# Reading a Nanobody Interface on a DUF3558 Domain

## The arginine and its neighbours

An arginine is the most distinctive residue of this site: a long, positively charged side chain that shares its surface with leucine, valine, proline and alanine. What should a binder offer it, and what should it offer the rest? The target is a DUF3558 domain-containing protein from Plantactinospora sp. KBS50, and the binder is a nanobody. Nothing here is measured at the bench: the structures are computer models, and each effect is judged by how favourably the model rates the interface.

Target sequence: MPVTVSRSGGFAGGAETIAVRADGSWTRKGSGSPRSGSLTAEQRNRLWSLLGDPRLAGEAGTHQRQGCADTYEWTVAAGSTKVDYTECLAPANRPPVAAAVAELVDTATR

Starting nanobody sequence: QVQLVESGGGLVQVGGSLRLSCVVSGSDFDNAIVGWYRQAPGKRREMVADIFFNGNTFYAGSVKGRFTISRDNAKKTSYLQMNNVKPEDTGVYYCRLYAGAAYWGQGTQVTVSS

Predicted starting complex, target first:
Amino acid sequence: MPVTVSRSGGFAGGAETIAVRADGSWTRKGSGSPRSGSLTAEQRNRLWSLLGDPRLAGEAGTHQRQGCADTYEWTVAAGSTKVDYTECLAPANRPPVAAAVAELVDTATR
Amino acid sequence: QVQLVESGGGLVQVGGSLRLSCVVSGSDFDNAIVGWYRQAPGKRREMVADIFFNGNTFYAGSVKGRFTISRDNAKKTSYLQMNNVKPEDTGVYYCRLYAGAAYWGQGTQVTVSS
């Protein structure tokens, strides 16, 4: 199942987009040189377990608060599900499955 | 405030067994991913095992078939059962909790001797 993870904002205001294909190949595009690679079998299995969690569809929509400045905004898009959230939220208030997807993909594609 | 306390480390002979525990407080444990990581001297911290909120488990290839991760949500505790240990299993073992953000324990030393 393909997934796209995007990050924008932050202090510098840049944007990055990470596209992961169903076979685990990925591309990461942003302010620097584009990067690409493949997830390990372990990383793919962990990612698919998160994307298959039924809670993810219930997280769809926008998770934000007023008064945020210079924080990252994340988007996780998988199939018809799109989850947007700001890092300005306390960790307990972030969408747990979508945030775990973003963390895994961001870490695995650095 | 989220706290993770590891215990159960120590000296173990090659081929032996050891069980590590991680007690979590201050977080919604039921909706968290719990993991165990290890760091040998001069090496990067590496993932050993994860257990997801749905009970699914994942292992590094180097420990698969020898280590078992489990969780007891009522006790807010994760366990890492280490069987048939090898010298390369020596290191500091850290509990990691992901609940909207990553949290780490202080680590517990495991030393495998021949």
């Amino acid at each position: 199942m393909p997934v796209t993870v995007s990050r924008s904002g932050g202090f510098a205001g840049g944007a990055e987009t990470i596209a992961v294909r169903a076979d685990g190949s990925w591309t990461r595009k942003g302010s620097g040189s584009p990067r690409s690679g493949s997830l390990t079998a372990e990383q793919r299995n962990r990612l698919w377990s998160l994307l298959g969690d039924p809670r993810l569809a219930g997280e769809a929509g926008t998770h934000q608060r007023q008064g945020c400045a210079d924080t990252y905004e994340w988007t996780v898009a998988a199939g018809s599900t799109k989850v947007d959230y700001t890092e300005c939220l306390a960790p307990a208030n972030r969408p747990p499955v979508a945030a775990a997807v973003a963390e895994l993909v961001d870490t695995a594609t650095r | 405030q989220v706290q993770l306390v590891e215990s159960g480390g120590g000296l173990v002979q090659v081929g032996g067994s050891l069980r590590l525990s991680c007690v979590v407080s201050g977080s919604d444990f039921d909706n968290a991913i719990v993991g165990w990581y290890r760091q040998a001297p001069g090496k990067r911290r590496e993932m050993v095992a994860d257990i997801f909120f749905n009970g699914n488990t994942f292992y590094a290839g180097s420990v698969k078939g020898r280590f078992t991760i489990s969780r007891d949500n009522a006790k807010k505790t994760s366990y890492l059962q280490m069987n048939n240990v090898k010298p390369e299993d020596t290191g500091v073992y850290y509990c990691r909790l992901y609940a909207g953000a990553a949290y780490w324990g202080q680590g517990t030393q495991v030393t495998v001797s021949s």

Residues are numbered sequentially along each chain, not by an antibody scheme. The arginine is the target's R55. In the starting model, the binder's N31, in CDR1, hydrogen-bonds to it. In CDR2, D50 forms a salt bridge with the target's R46, N56 hydrogen-bonds to S49, and F52, F53 and F58 pack nearby. In CDR3, R96 pairs with the target's E103, Y98 lies against A99 and A100, G100 makes a backbone hydrogen bond to R94, and A101 touches P91.

## CDR2 over R46, S49 and L50

What happens when a flat aromatic ring in CDR2 becomes a flexible, sulfur-containing chain, F52M?

Result: predicted binding is stronger, and F52M joins the parent. F52 packs on the target's R46, S49 and L50; M52 keeps R46 and L50 but gives up S49, and F53 loses its contact with D53. The listed contacts shrink, so they do not explain the gain.

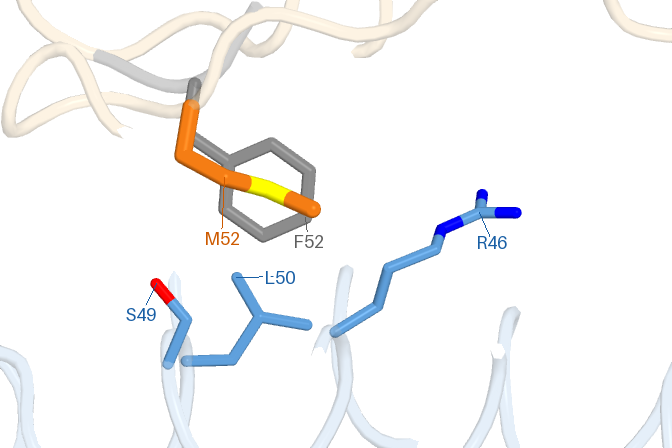
F52M in close-up, with the old side chain gray, the new one orange and the target's R46, S49 and L50 blue. Here and below, any dashes link polar atoms that lie close in one sampled model; some don't hold up in repeat predictions, and the text doesn't count them.

Does it matter if a tyrosine near the end of CDR2 becomes histidine, Y59H?

Result: predicted affinity is essentially unchanged, and the parent keeps Y59. Both side chains only graze the target's E42, so there is little contact here to win or lose.

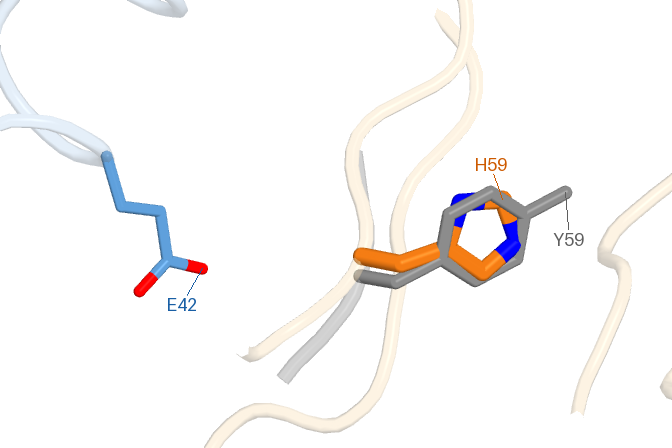
Y59H in close-up, beside the target's E42.

What if the neighbouring CDR2 phenylalanine also becomes methionine, while two other positions change: F53M + Y59H + A102P?

Result: predicted affinity increases greatly, and all three substitutions enter the parent. M53 keeps the contacts with the target's L50 and V97, adds P96, and makes a backbone hydrogen bond to R55. H59 still only grazes E42, and position 102, in CDR3, has no steady target contact before or after. The new contacts at M53 are suggestive, but this mutant cannot assign the credit.

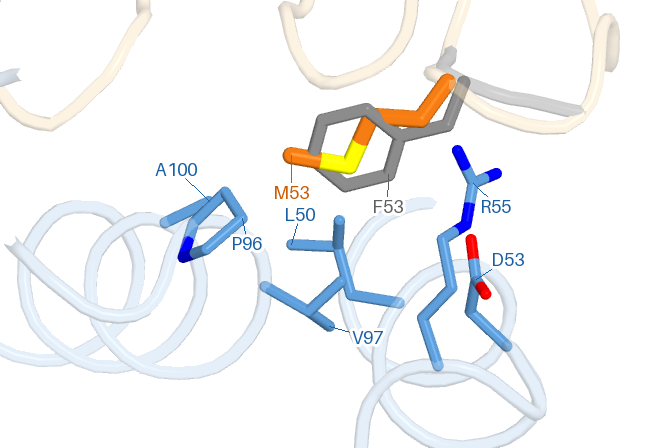
F53M in close-up, with the target's L50, D53, R55, P96, V97 and A100.

Can CDR2 take its rings back, with a hydroxyl added farther along: M52F + M53F + F58Y?

Result: the modelled interface deteriorates severely, so the parent stands. It had M52 on the target's R46 and L50, M53 on L50, P96 and V97, and F58 on N45, R46 and S49. The mutant's pose is too uncertain to show what replaces them, and three changes at once leave the cause open.

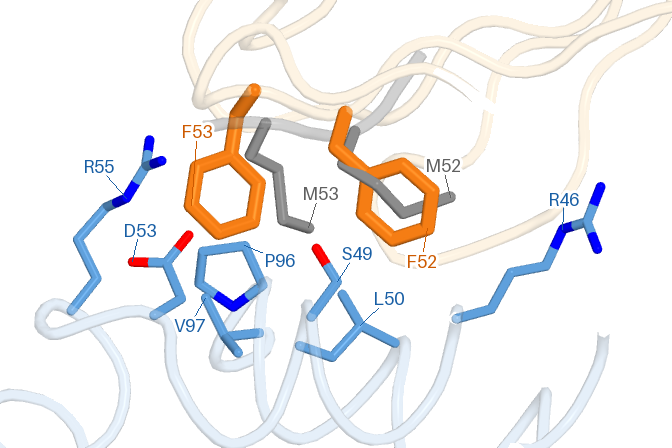
M52F and M53F, laid onto the parent's pose, near the target's R46, S49, L50, D53, R55, P96 and V97.

How does the loop respond to D30S in CDR1 together with M52F + M53P in CDR2?

Result: predicted binding is much weaker, and none of these changes is kept. In the parent, D30 and M53 each make a backbone hydrogen bond to the target's R55. The model places none of the three new residues reliably. Proline is smaller than methionine and may cover less of the surface, but the trio hides its individual effect.

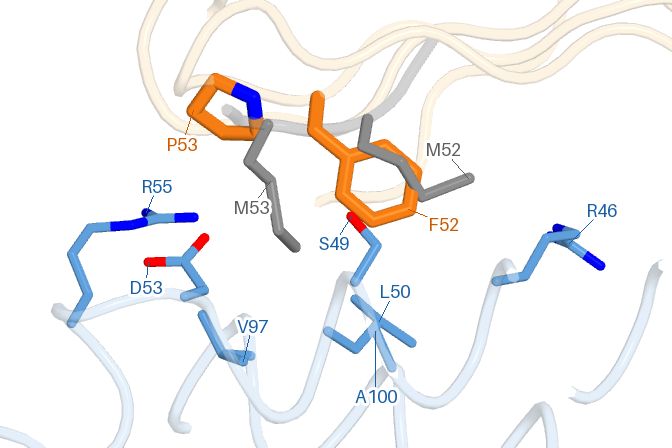
M52F and M53P in close-up, with the target's R46, S49, L50, D53, R55, V97 and A100.

## CDR1 and CDR2 around R55

What does the asparagine in CDR1 contribute, if it is cut back to alanine, N31A?

Result: this single substitution is predicted to diminish binding sharply, and N31 stays. A31 still touches the target's P96, but the hydrogen bond to R55 is gone. M53 also loses its backbone hydrogen bond to R55, and M52 its contact with L50. A likely reason is that alanine has no polar group to offer the arginine.

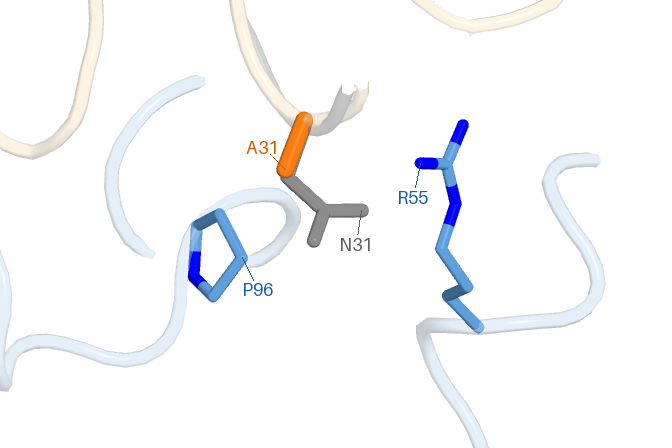
N31A in close-up, with the target's R55 and P96.

Would a negative charge suit that arginine better, in N31D + M53F + Y98F?

Result: predicted affinity decreases by a wide margin, and the parent is unchanged. D31 does form a salt bridge with the target's R55 and keeps P96. Meanwhile F53 lacks M53's backbone hydrogen bond to R55, and F98 keeps its packing on A99, A100 and E103 but not the hydrogen bond to the backbone of A99. Y103 gains a contact with P91. Matching charges do not rescue this combination, though it cannot show which change hurts.

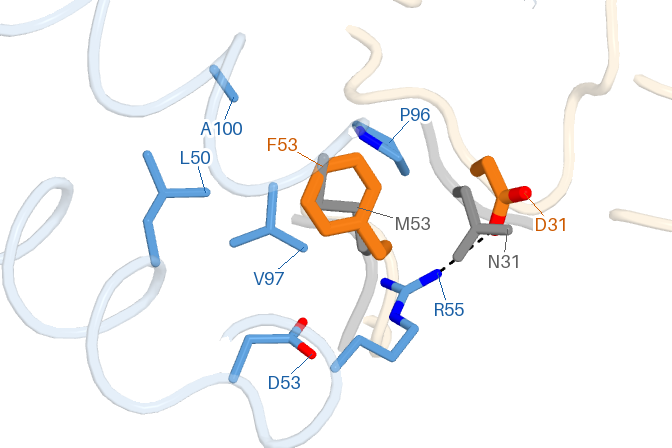
N31D and M53F in close-up, with the target's L50, D53, R55, P96, V97 and A100.

## CDR3 facing E103, with CDR2 alongside

What if the CDR2 ring is trimmed while CDR3 gains two: F58L + R96F + Y103W?

Result: the modelled interface becomes far worse, and the parent is retained. F58 had packed on the target's N45, R46 and S49, and R96 had paired with E103; Y103 had only brushed P91. No new arrangement is modelled reliably. Phenylalanine cannot replace arginine's charge, which may contribute, but the three effects are not separable.

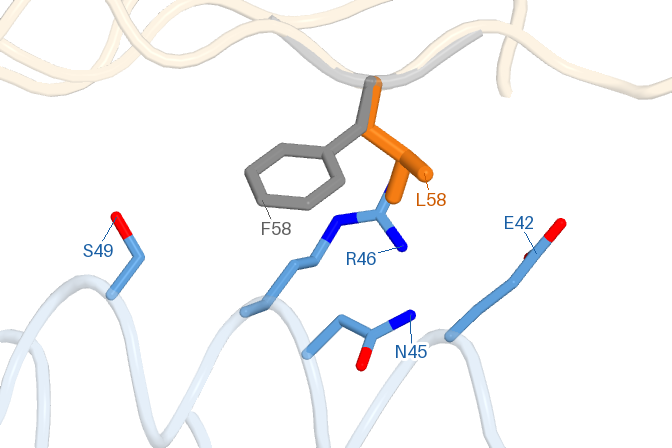
F58L, laid onto the parent's pose, with the target's E42, N45, R46 and S49.

What does position 53 do when it alone changes, M53F?

Result: predicted binding is far weaker, so M53 remains. F53 still packs on the target's L50 and V97 and also meets R55, but the contact with P96 and the backbone hydrogen bond to R55 disappear. Losing that hydrogen bond is a plausible cause. Here, at least, the effect belongs to one residue.

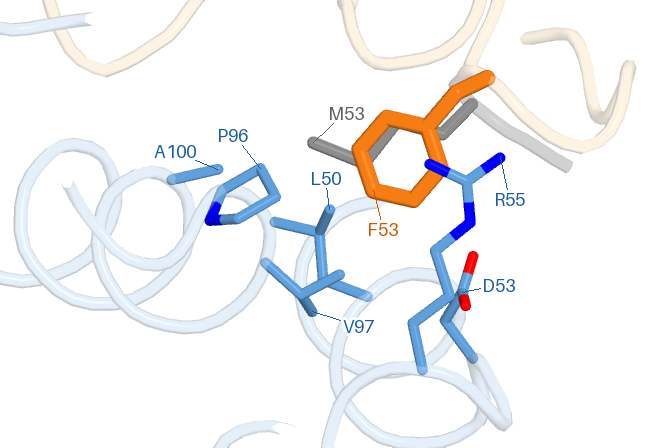
M53F in close-up, with the target's L50, D53, R55, P96, V97 and A100.

Can plain aliphatic side chains serve in CDR1 and CDR3: I33V + Y98L + Y103L?

Result: a large drop in predicted affinity follows, and nothing is carried forward. In the parent, Y98 hydrogen-bonds to the backbone of the target's A99 and packs on A99, A100 and E103, whereas I33 and Y103 touch the target only lightly. Y98L may matter most, since leucine has neither ring nor hydroxyl, but the mutant does not isolate it.

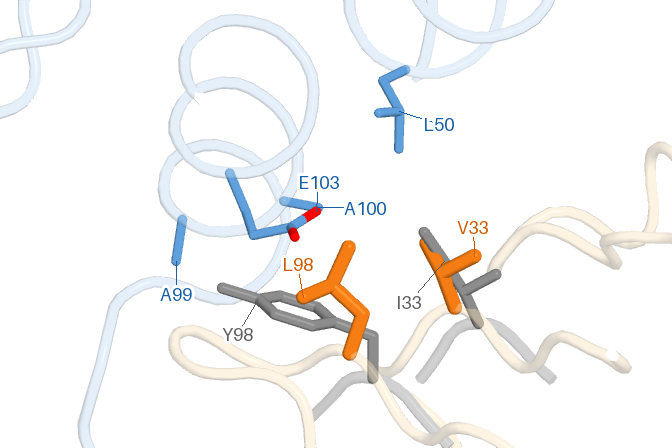
I33V and Y98L in close-up, with the target's L50, A99, A100 and E103.

How much rests on the CDR3 arginine, tested by R96P?

Result: this one change is predicted to diminish binding drastically, and R96 is kept. R96 forms a salt bridge with the target's E103; proline carries no charge and cannot. That loss probably contributes, although the new pose is too uncertain to read in detail.

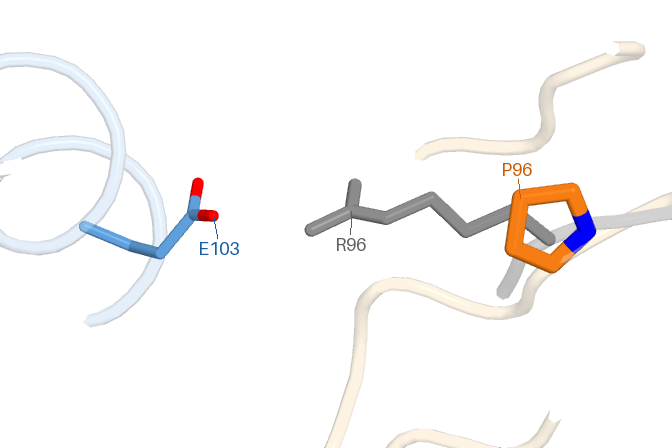
R96P, laid onto the parent's pose, with the target's E103.

Could tyrosines and a branched side chain do the work instead: I33Y + M53I + R96Y?

Result: the modelled interface deteriorates badly, and the parent holds. R96Y removes the positive charge that faces the target's E103, a likely part of the problem. M53I also puts at risk the contacts with L50, P96, V97 and R55, while I33 began with only slight contact. The shares remain unknown.

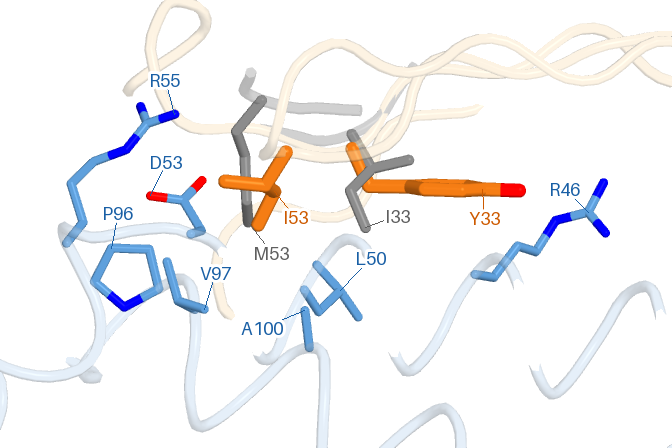
I33Y and M53I, laid onto the parent's pose, with the target's R46, L50, D53, R55, P96, V97 and A100.

What if the tip of CDR3 grows bulkier and CDR1 changes too: N31H + A99L + G100L?

Result: predicted binding is greatly weakened, and all three substitutions are dropped. The parent's N31 hydrogen-bonds to the target's R55, its G100 makes a backbone hydrogen bond to R94, and its A99 skims P91. Leucine's extra bulk may not fit at the tip, but the uncertain pose cannot confirm this.

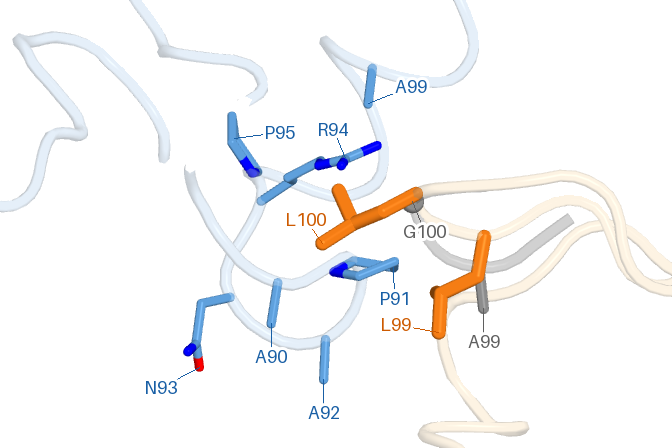
A99L and G100L, laid onto the parent's pose, with the target's A90, P91, A92, N93, R94, P95 and A99.

What does a branched aliphatic chain do at position 98 alone, Y98I?

Result: predicted affinity falls steeply, and Y98 stays. I98 touches only the target's A100, losing A99, E103 and the hydrogen bond to A99's backbone. New packing by I33 on L50, D50 on R46 and P102 on E103 does not compensate. The smaller, ringless side chain probably covers too little surface.

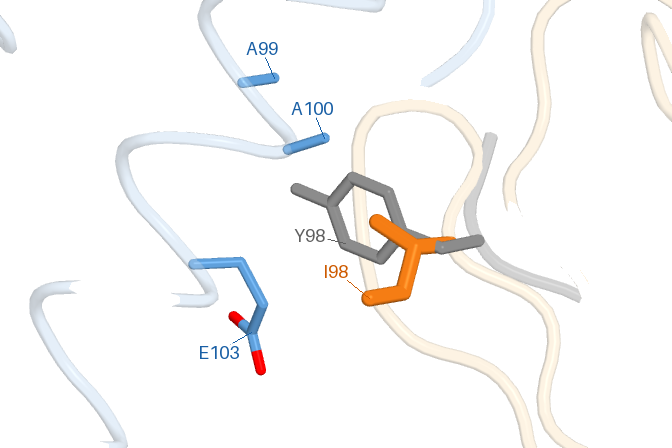
Y98I in close-up, with the target's A99, A100 and E103.

Is a longer acid in CDR1 compatible with two smaller CDR3 residues: D30E + R96S + Y98L?

Result: the mutant is predicted to bind far less well, and the parent continues. Serine cannot supply R96's charge to the target's E103, and leucine lacks Y98's ring. Either loss could contribute; the effect of D30E cannot be separated.

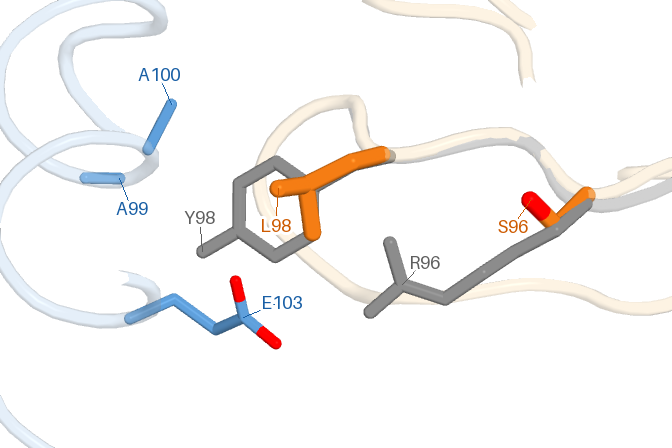
R96S and Y98L, laid onto the parent's pose, with the target's A99, A100 and E103.

## All three loops together

What follows from a shorter CDR1 side chain, a ring restored in CDR2 and a hydroxyl removed in CDR3: D30S + M52F + Y98F?

Result: the modelled interface improves, and all three substitutions join the parent. F98 gives up the hydrogen bond to the backbone of the target's A99 but keeps its packing on A99, A100 and E103. F52 covers R46 and L50 as M52 did. S30 barely reaches R55, and M53 loses P96, while N54 gains a hydrogen bond to the backbone of S49. That bond may help, but the credit stays shared.

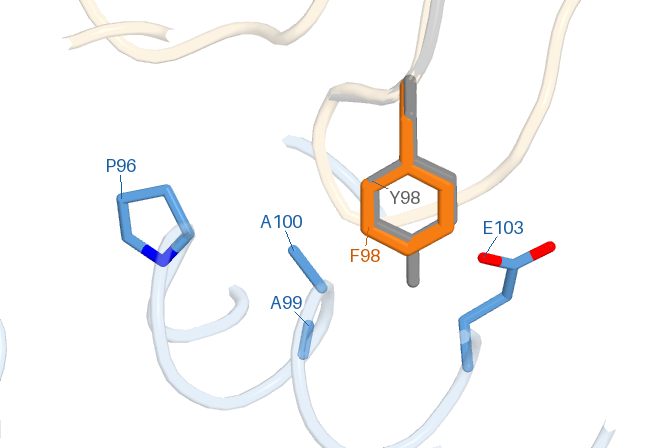
Y98F in close-up, with the target's P96, A99, A100 and E103.

Does this parent accept M53F + F58Y + F98Y?

Result: predicted binding is much weaker, and the parent is kept. M53 now packs on the target's L50, R55 and V97, with its backbone hydrogen bond to R55 intact. M53F alone weakened an earlier parent, so it may contribute again, but the unclear pose leaves the other two unjudged.

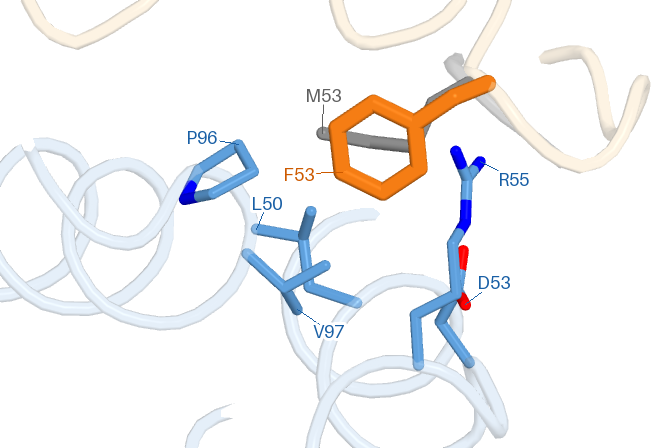
M53F in close-up, with the target's L50, D53, R55, P96 and V97.

Can a flexible side chain replace the CDR2 ring at position 58, F58M?

Result: predicted affinity decreases dramatically, and F58 remains. M58 keeps the target's N45 and R46 but trades S49 for E42. N54 loses its hydrogen bonds to S49, and M53 its contact with L50. Gains by I33 on L50, F52 on S49 and M53 on P96 do not make up for this. The missing aromatic ring is a likely factor.

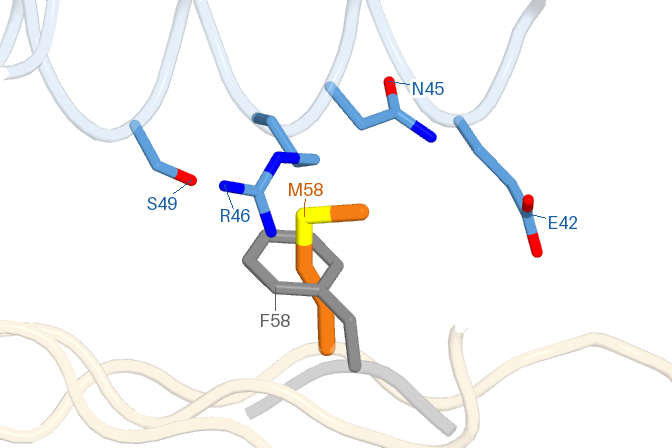
F58M in close-up, with the target's E42, N45, R46 and S49.

The overall best is therefore the parent that took in D30S + M52F + Y98F. It differs from the start by D30S, F53M, Y59H, Y98F and A102P, with F52 back to its original identity. Its predicted binding is far stronger than the starting design's, and its interface is modelled confidently; whether it binds in reality is unknown.

Final nanobody sequence: QVQLVESGGGLVQVGGSLRLSCVVSGSDFSNAIVGWYRQAPGKRREMVADIFMNGNTFHAGSVKGRFTISRDNAKKTSYLQMNNVKPEDTGVYYCRLFAGAPYWGQGTQVTVSS

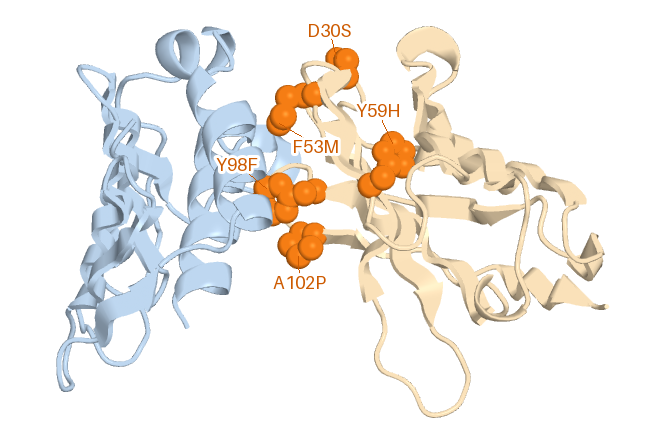
The whole final complex, with the target pale blue, the binder pale orange and the side chains that differ from the start shown as orange spheres.

## What this target wants from a binder

Around the target's R55, the predictions favor asparagine at 31 and methionine at 53. Alanine at 31 and phenylalanine at 53 each fail alone in the improved parent; aspartate and histidine at 31, and proline and isoleucine at 53, fail only in combinations.

Facing E103, they favor a positive charge at 96: proline fails alone, and every mutant with a neutral residue there fares far worse. Against A99 and A100, they favor an aromatic ring at 98. Phenylalanine can serve without tyrosine's hydroxyl, while isoleucine fails alone and leucine fails in company.

Over N45, R46 and S49, phenylalanine at 58 is the safest choice. Methionine fails alone; leucine and tyrosine are less certain, having been tried only in groups. Position 52 accepts phenylalanine or methionine, depending on its surroundings, and 59 looks indifferent to tyrosine or histidine. D50, facing R46, and N56, facing S49, are never varied, so their value is inferred from contacts alone.

The predictions advise against removing the charge at 96, the ring at 98 or 58, or the polar group at 31. They also teach caution: a new salt bridge or a few extra contacts need not make a better interface.